Nanobody mutations at the interface with a PTS IIA subunit

The target is the IIA subunit of a PTS sugar transporter from Enorma phocaeensis. The site spans helices and loops, and mixes hydrophobic side chains with charges of both signs.

Target sequence: MLQPELFARNVQLQGGPDAYIDYLGSLCIAGEFADEDFIRDVHLRERISSTAFTERLAIPHSIDTYAARSFIAVLHNDTSIPWGRHDVNFVLLIGIAREDMGYFRDVLDIIIELFSSVDDTMRLMQTDTFEEFLRAFTHDLG

Starting nanobody: QVQLQESGGGLVQAGGSLRLSCAASGNDVSTLFMGWYRQAPGKEREFVAAIDWAGMIDYADSVKGRFTISRDNAKNTVYLQMNSLKPEDTAVYYCASISREYWGQGTQVTVSS

Structure prediction before any mutation:
Amino acid sequence: MLQPELFARNVQLQGGPDAYIDYLGSLCIAGEFADEDFIRDVHLRERISSTAFTERLAIPHSIDTYAARSFIAVLHNDTSIPWGRHDVNFVLLIGIAREDMGYFRDVLDIIIELFSSVDDTMRLMQTDTFEEFLRAFTHDLG
Amino acid sequence: QVQLQESGGGLVQAGGSLRLSCAASGNDVSTLFMGWYRQAPGKEREFVAAIDWAGMIDYADSVKGRFTISRDNAKNTVYLQMNSLKPEDTAVYYCASISREYWGQGTQVTVSS
């Protein structure tokens, strides 16, 4: 689900959330996790309302289009980026394969819990590499 | 193949409350982006509230703090709790998927002053 080819670090773009969705989306398409129709659906979802959940996290996702394979594509920035009414350091683009929908609800609950904790969020902020992020992200899974 | 049926509309005095229900069949509301729209006479249909499969919720500014959207996955039903109703809330309320593929028939809400 988390993959090194779907992990980006300190990327600053012009064009707001749409630019970041395209950036992470291109990684997902190159890895064959998703296609253009999926990314178009993510854009439509974000334009309806911001997916910024907390002051530091946005979770762009589709309206109802499934991914080819379930994934979480991550942008981890030291310098925040504007996302709706929030300035976020993490963008988690989420795609779910049809067969994984029930399982992925548990994963979403964990993500929400992690980013609702100041201590856990600051621990994630301090990571640099994919391996450090993965270790911190999965530390409390269980 | 999804069919949506609204209920719970009616006549209420200003300041009152109503709860609308949207029963779905043919697909699981927990996997859809579901919402409520409303249309007053002579006006265009407008967005009211939505809830998506991830549990993220959005409201139109005009209803924030007064309306609450929720869902019951076991009953395959989406709700709109409407409190502190105003005459301006008078409209036909529609349940829909946000893709607008599936719409209900609508339920009338009338708020008297």

All structures and outcomes here are computed rather than measured, with each mutation's effect inferred from how a structure prediction model scores the interface. Numbering runs sequentially along each chain and follows no antibody scheme.

In the starting model, the binder's Phe33 in CDR1 lies against target Arg45, Ile48 and Ile63. Its CDR2 residues Asp52, Trp53, Ala54 and Met56 gather around target His61, and Asp52 also forms a salt bridge with Arg45.

The first candidate is A54S, in CDR2, and it is a poorer predicted binder than the start. The methyl group of Ala54 rests on target His61, whereas with serine the model cannot place the nanobody reliably. A hydroxyl may be costly to bury here.

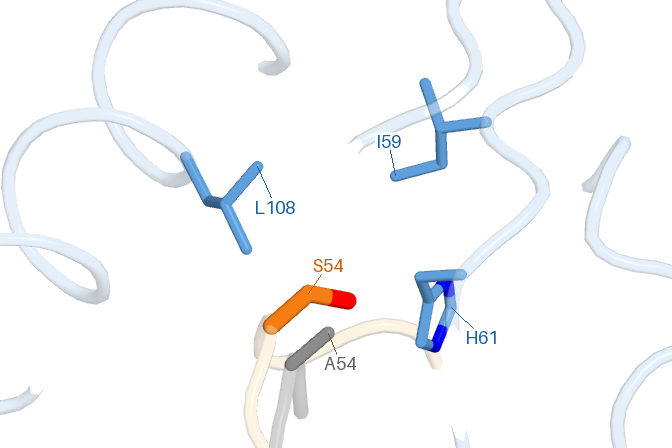
A54S is shown with the old side chain in gray, the new one in orange, and target Ile59, His61 and Leu108 in blue. Here and below, any dashes link polar atoms that lie close in one sampled model; the text follows the consensus of the predictions, so the two can differ.

With A54G, the modelled interface deteriorates. Glycine removes the methyl that meets target His61, and no dependable pose emerges. Lost nonpolar contact and a looser loop are both plausible causes.

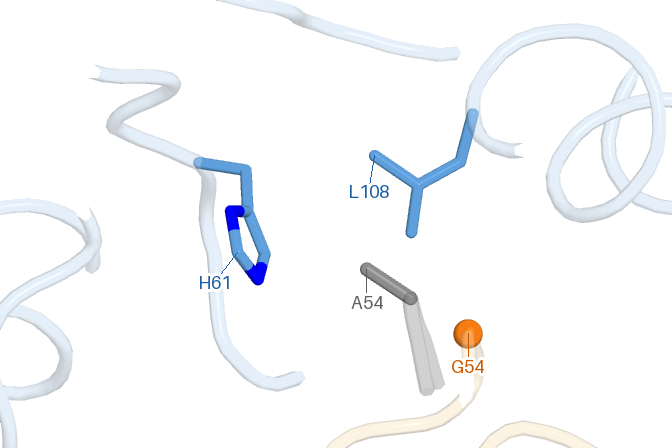
A54G beside target His61 and Leu108.

I98Y, in CDR3, is expected to hurt. Binder Ile98 only grazes target Ile48, and a larger, more polar ring may not fit there, but the tyrosine complex is too uncertain to show this.

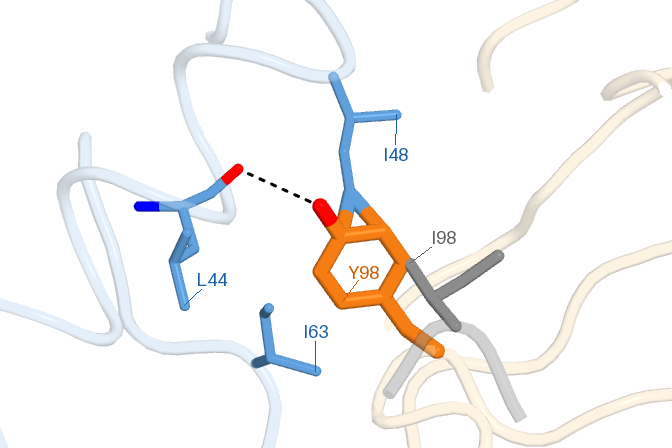
I98Y with target Leu44, Ile48 and Ile63.

D52E, in CDR2, is inferior by the score. Asp52 both pairs with target Arg45 and hydrogen bonds to His61. Glutamate keeps the charge yet gives no convincing placement, which suggests that side-chain length matters for serving both partners.

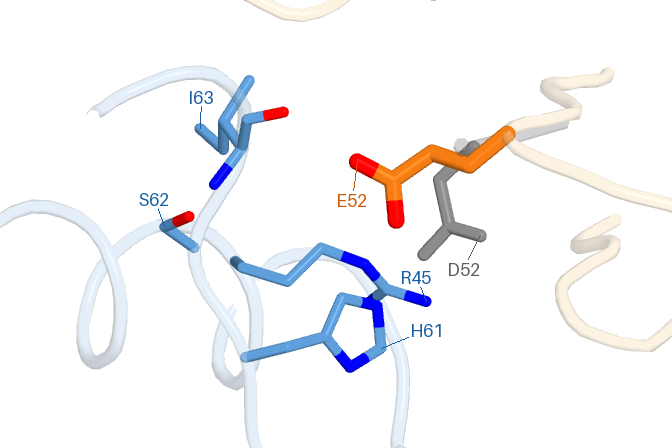
D52E, laid onto the earlier design's pose, with target Arg45, His61, Ser62 and Ile63.

The CDR1 candidate F33K is expected to be a weaker binder. It trades the ring covering target Arg45, Ile48 and Ile63 for a flexible cation, and the docking becomes uncertain. Lysine probably suits neither the isoleucines nor the positive arginine.

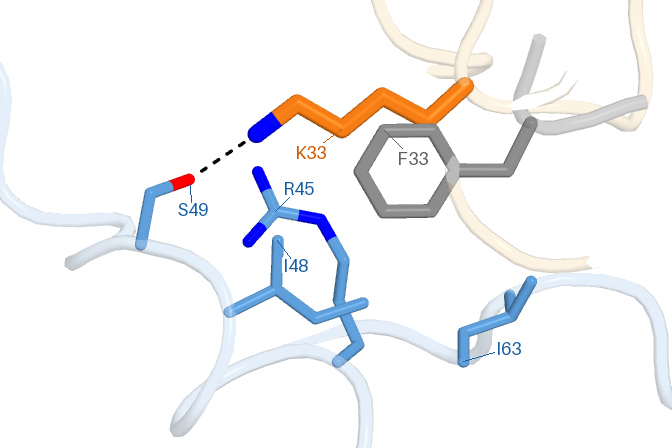
F33K near target Arg45, Ile48, Ser49 and Ile63.

A54N gives a poorer predicted binder. A polar amide replaces the methyl against target His61, leaving no trustworthy pose. Together with serine and glycine, this points to a preference for nonpolar contact.

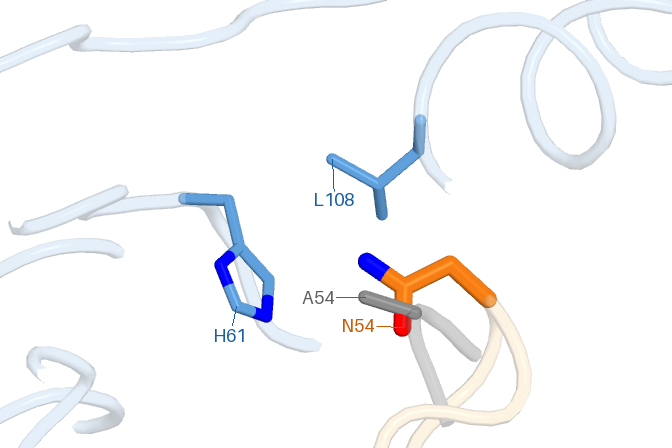
A54N alongside target His61 and Leu108.

Under D52Q, the modelled interface deteriorates. Glutamine is longer than aspartate and cannot form the salt bridge with target Arg45. Either difference could explain why the model fails to settle on a binding mode.

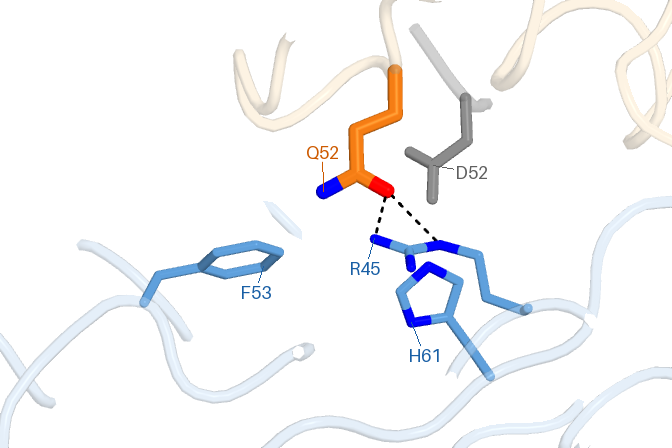
D52Q with target Arg45, Phe53 and His61.

S99D, in CDR3, is expected to hurt, so the starting sequence is still the best design so far. Binder Ser99 brushes target Asp64. The mutant's placement is unreliable, but repulsion between neighbouring carboxylates is a reasonable guess.

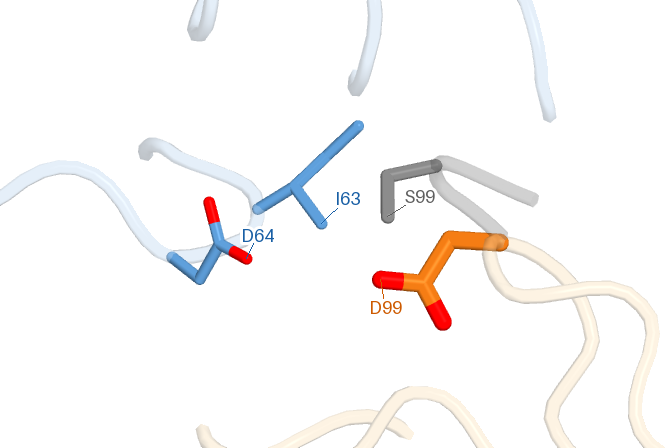
S99D next to target Ile63 and Asp64.

With S99R, the modelled interface improves, and this becomes the best design so far. Where serine made only a glancing contact, arginine forms salt bridges with target Asp41 and Asp64 and leans on Ile63. This acidic patch appears to welcome a positive charge from CDR3. S99R is carried forward.

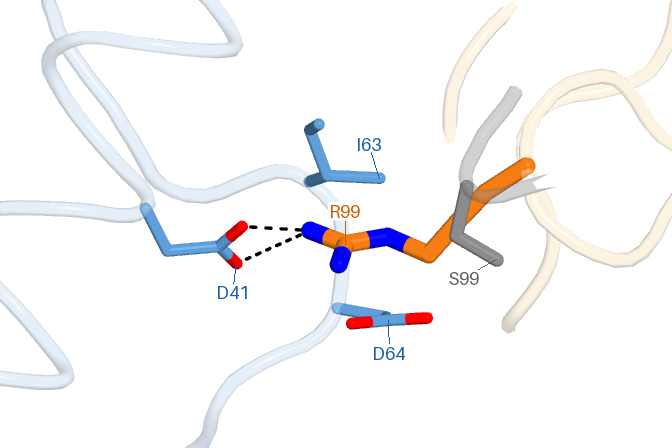
S99R with target Asp41, Ile63 and Asp64.

Adding F33W produces a candidate that is inferior by the score. Tryptophan meets the same target residues as phenylalanine, namely Arg45, Ile48 and Ile63, so the contacts do not explain the drop.

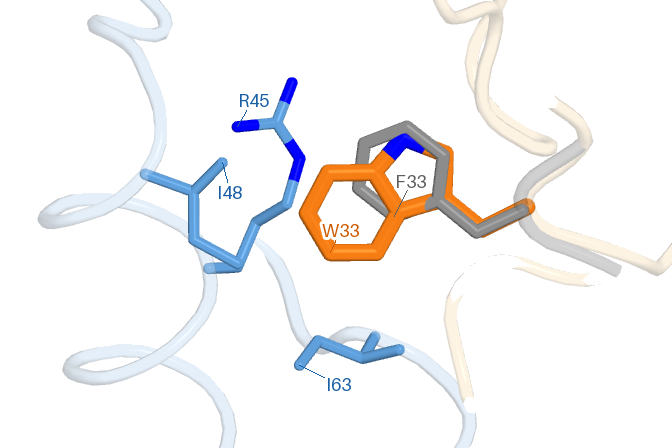
F33W beside target Arg45, Ile48 and Ile63.

The D52T candidate is expected to be a much weaker binder than the best design so far. Threonine is neutral and branches close to the backbone, so it is unlikely to reproduce aspartate's links to target Arg45 and His61. The model finds no credible arrangement.

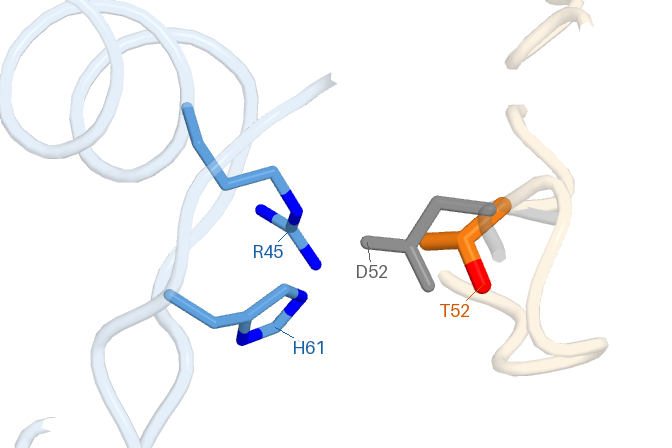
D52T near target Arg45 and His61.

D52N makes the modelled interface deteriorate sharply. Asparagine has nearly the shape of aspartate and can still hydrogen bond, yet the pose becomes uncertain. This suggests that the charge facing target Arg45 matters, while the glutamate result suggests that charge alone is insufficient.

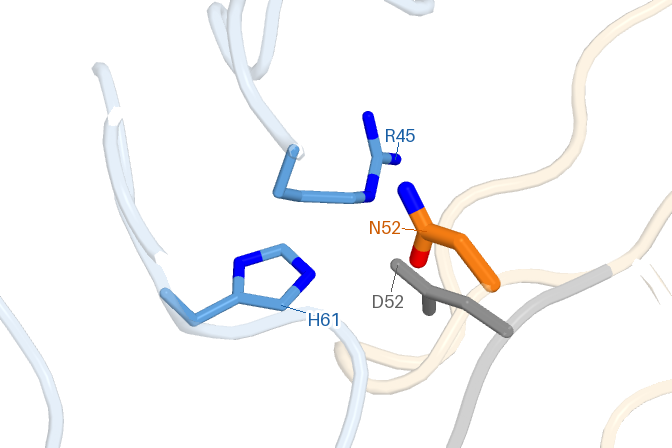
D52N, superimposed on the earlier design's pose, with target Arg45 and His61.

I57L, in CDR2, leaves the score essentially unchanged and is not kept. Neither side chain touches the target consistently. Elsewhere, binder Asp58 loses contact with target Ser49, and binder Lys64 is no longer close to the like-charged target Arg85. These changes may offset each other or simply matter little.

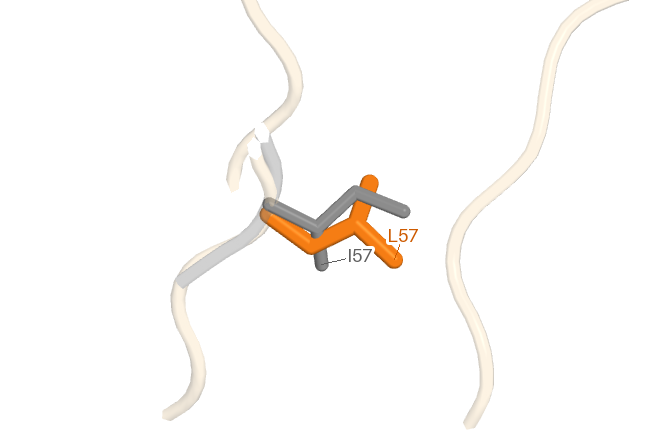
I57L, with no target residue near enough to draw.

T31V, in CDR1, is expected to hurt. In the best design so far, Thr31 lightly touches target Asp64, Met101 and Arg105, while valine holds no lasting contact. The Asp58 contact and the Lys64 charge proximity on the binder disappear again, but since I57L tolerates that, the missing hydroxyl is the likelier cause.

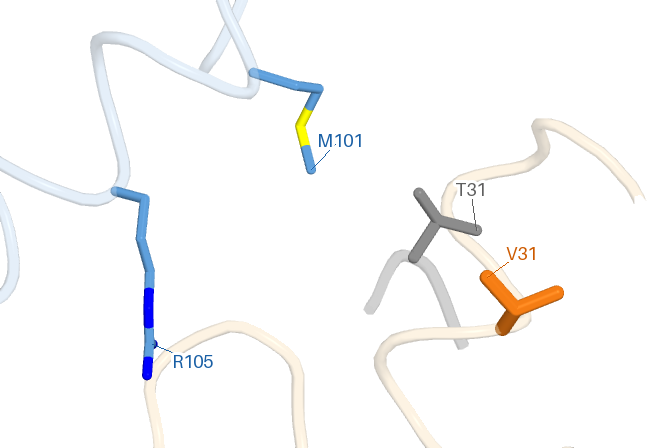
T31V with target Met101 and Arg105.

W53F, in CDR2, yields a far poorer predicted binder. Trp53 sits against target His61 and Ile96 and hydrogen bonds to the backbone of Ser62 and Ile63. Phenylalanine has a smaller ring and no side-chain donor, and the nanobody is no longer placed with confidence. Both packing and hydrogen bonding may suffer.

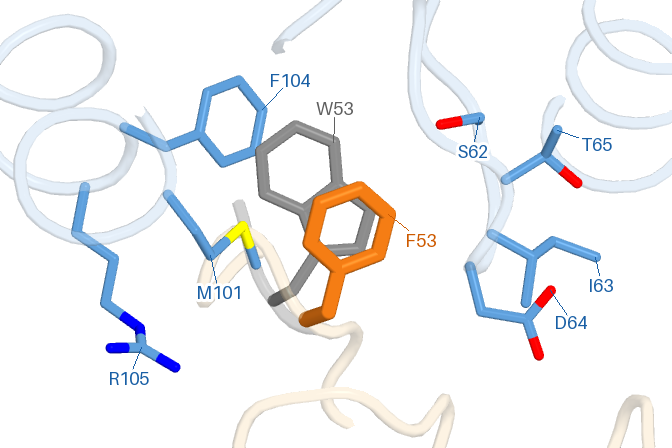
W53F among target Ser62, Ile63, Asp64, Thr65, Met101, Phe104 and Arg105.

R99F is markedly inferior by the score. Phenylalanine cannot replace arginine's salt bridges to target Asp41 and Asp64, and the complex is left poorly defined. Uncharged bulk seems a bad match for this acidic patch.

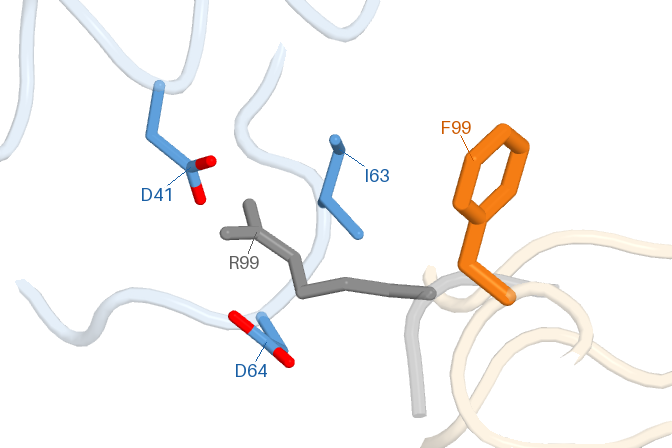
R99F, overlaid on the earlier design's pose, with target Asp41, Ile63 and Asp64.

A54I is expected to help, and it joins S99R in the best design so far. Isoleucine keeps alanine's contact with target His61 and also reaches Leu108. A preference for hydrophobic packing would account for this gain as well as the losses with serine, glycine and asparagine.

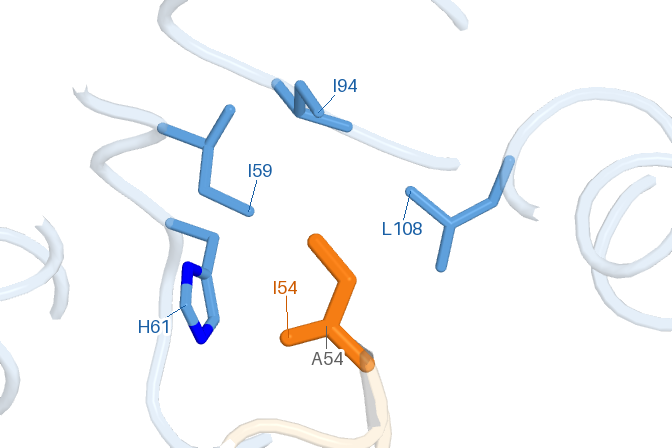
A54I with target Ile59, His61, Ile94 and Leu108.

With R99G, the modelled interface improves greatly, and the mutation is kept. The Arg99 salt bridges go, and glycine only skims target Leu44, Ile48 and Ile63. Its neighbours gain, however: binder Ile98 now packs against target Ile48, and binder Arg100 pairs with target Asp41 and rests on Ile63. Glycine probably lets CDR3 adopt a shape that delivers the positive charge from the next position while adding hydrophobic contact. Serine, aspartate and phenylalanine offer neither that backbone freedom nor arginine's charge.

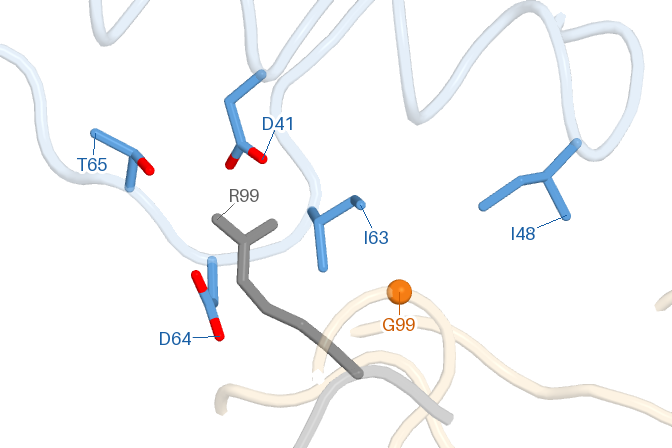
R99G near target Asp41, Ile48, Ile63, Asp64 and Thr65.

The best design overall carries A54I and S99G relative to the start, and is expected to be a much stronger binder, with a confidently modelled interface.

Final sequence: QVQLQESGGGLVQAGGSLRLSCAASGNDVSTLFMGWYRQAPGKEREFVAAIDWIGMIDYADSVKGRFTISRDNAKNTVYLQMNSLKPEDTAVYYCASIGREYWGQGTQVTVSS

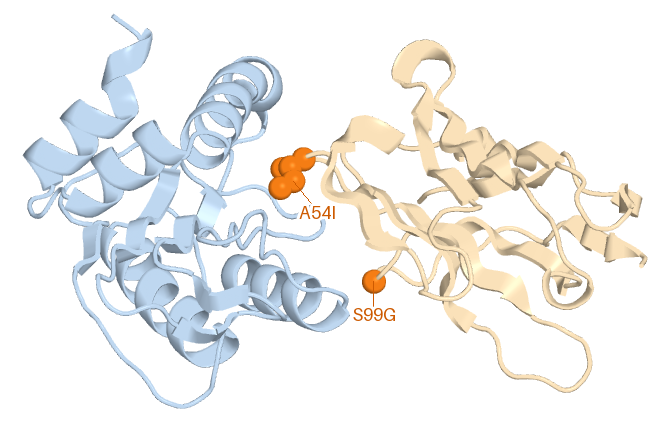
The whole final complex, with the target in pale blue, the binder in pale orange and the side chains that differ from the start as orange spheres.

For this target, the predictions favor a CDR2 that fits closely around target His61. That means a short, negative Asp52 facing target Arg45, a Trp53 that combines broad hydrophobic contact with hydrogen bonds to the target backbone, and a nonpolar Ile54 reaching target Leu108. Binder Met56 adds packing against target Thr51, Phe53 and Ile59, though no candidate tests it. In CDR1, phenylalanine is preferred to lysine or tryptophan at position 33, and threonine to valine at 31.

In CDR3, they favor an arginine that reaches target Asp41 and Asp64. The best modelled arrangement has Arg100 bridging both, with a flexible Gly99 beside it and Ile98 against target Ile48. They argue against lengthening or neutralizing Asp52, shrinking Trp53, putting glycine or a polar residue at 54, placing aromatic rings at 98 or 99, and bringing a negative charge up to the target's acidic patch.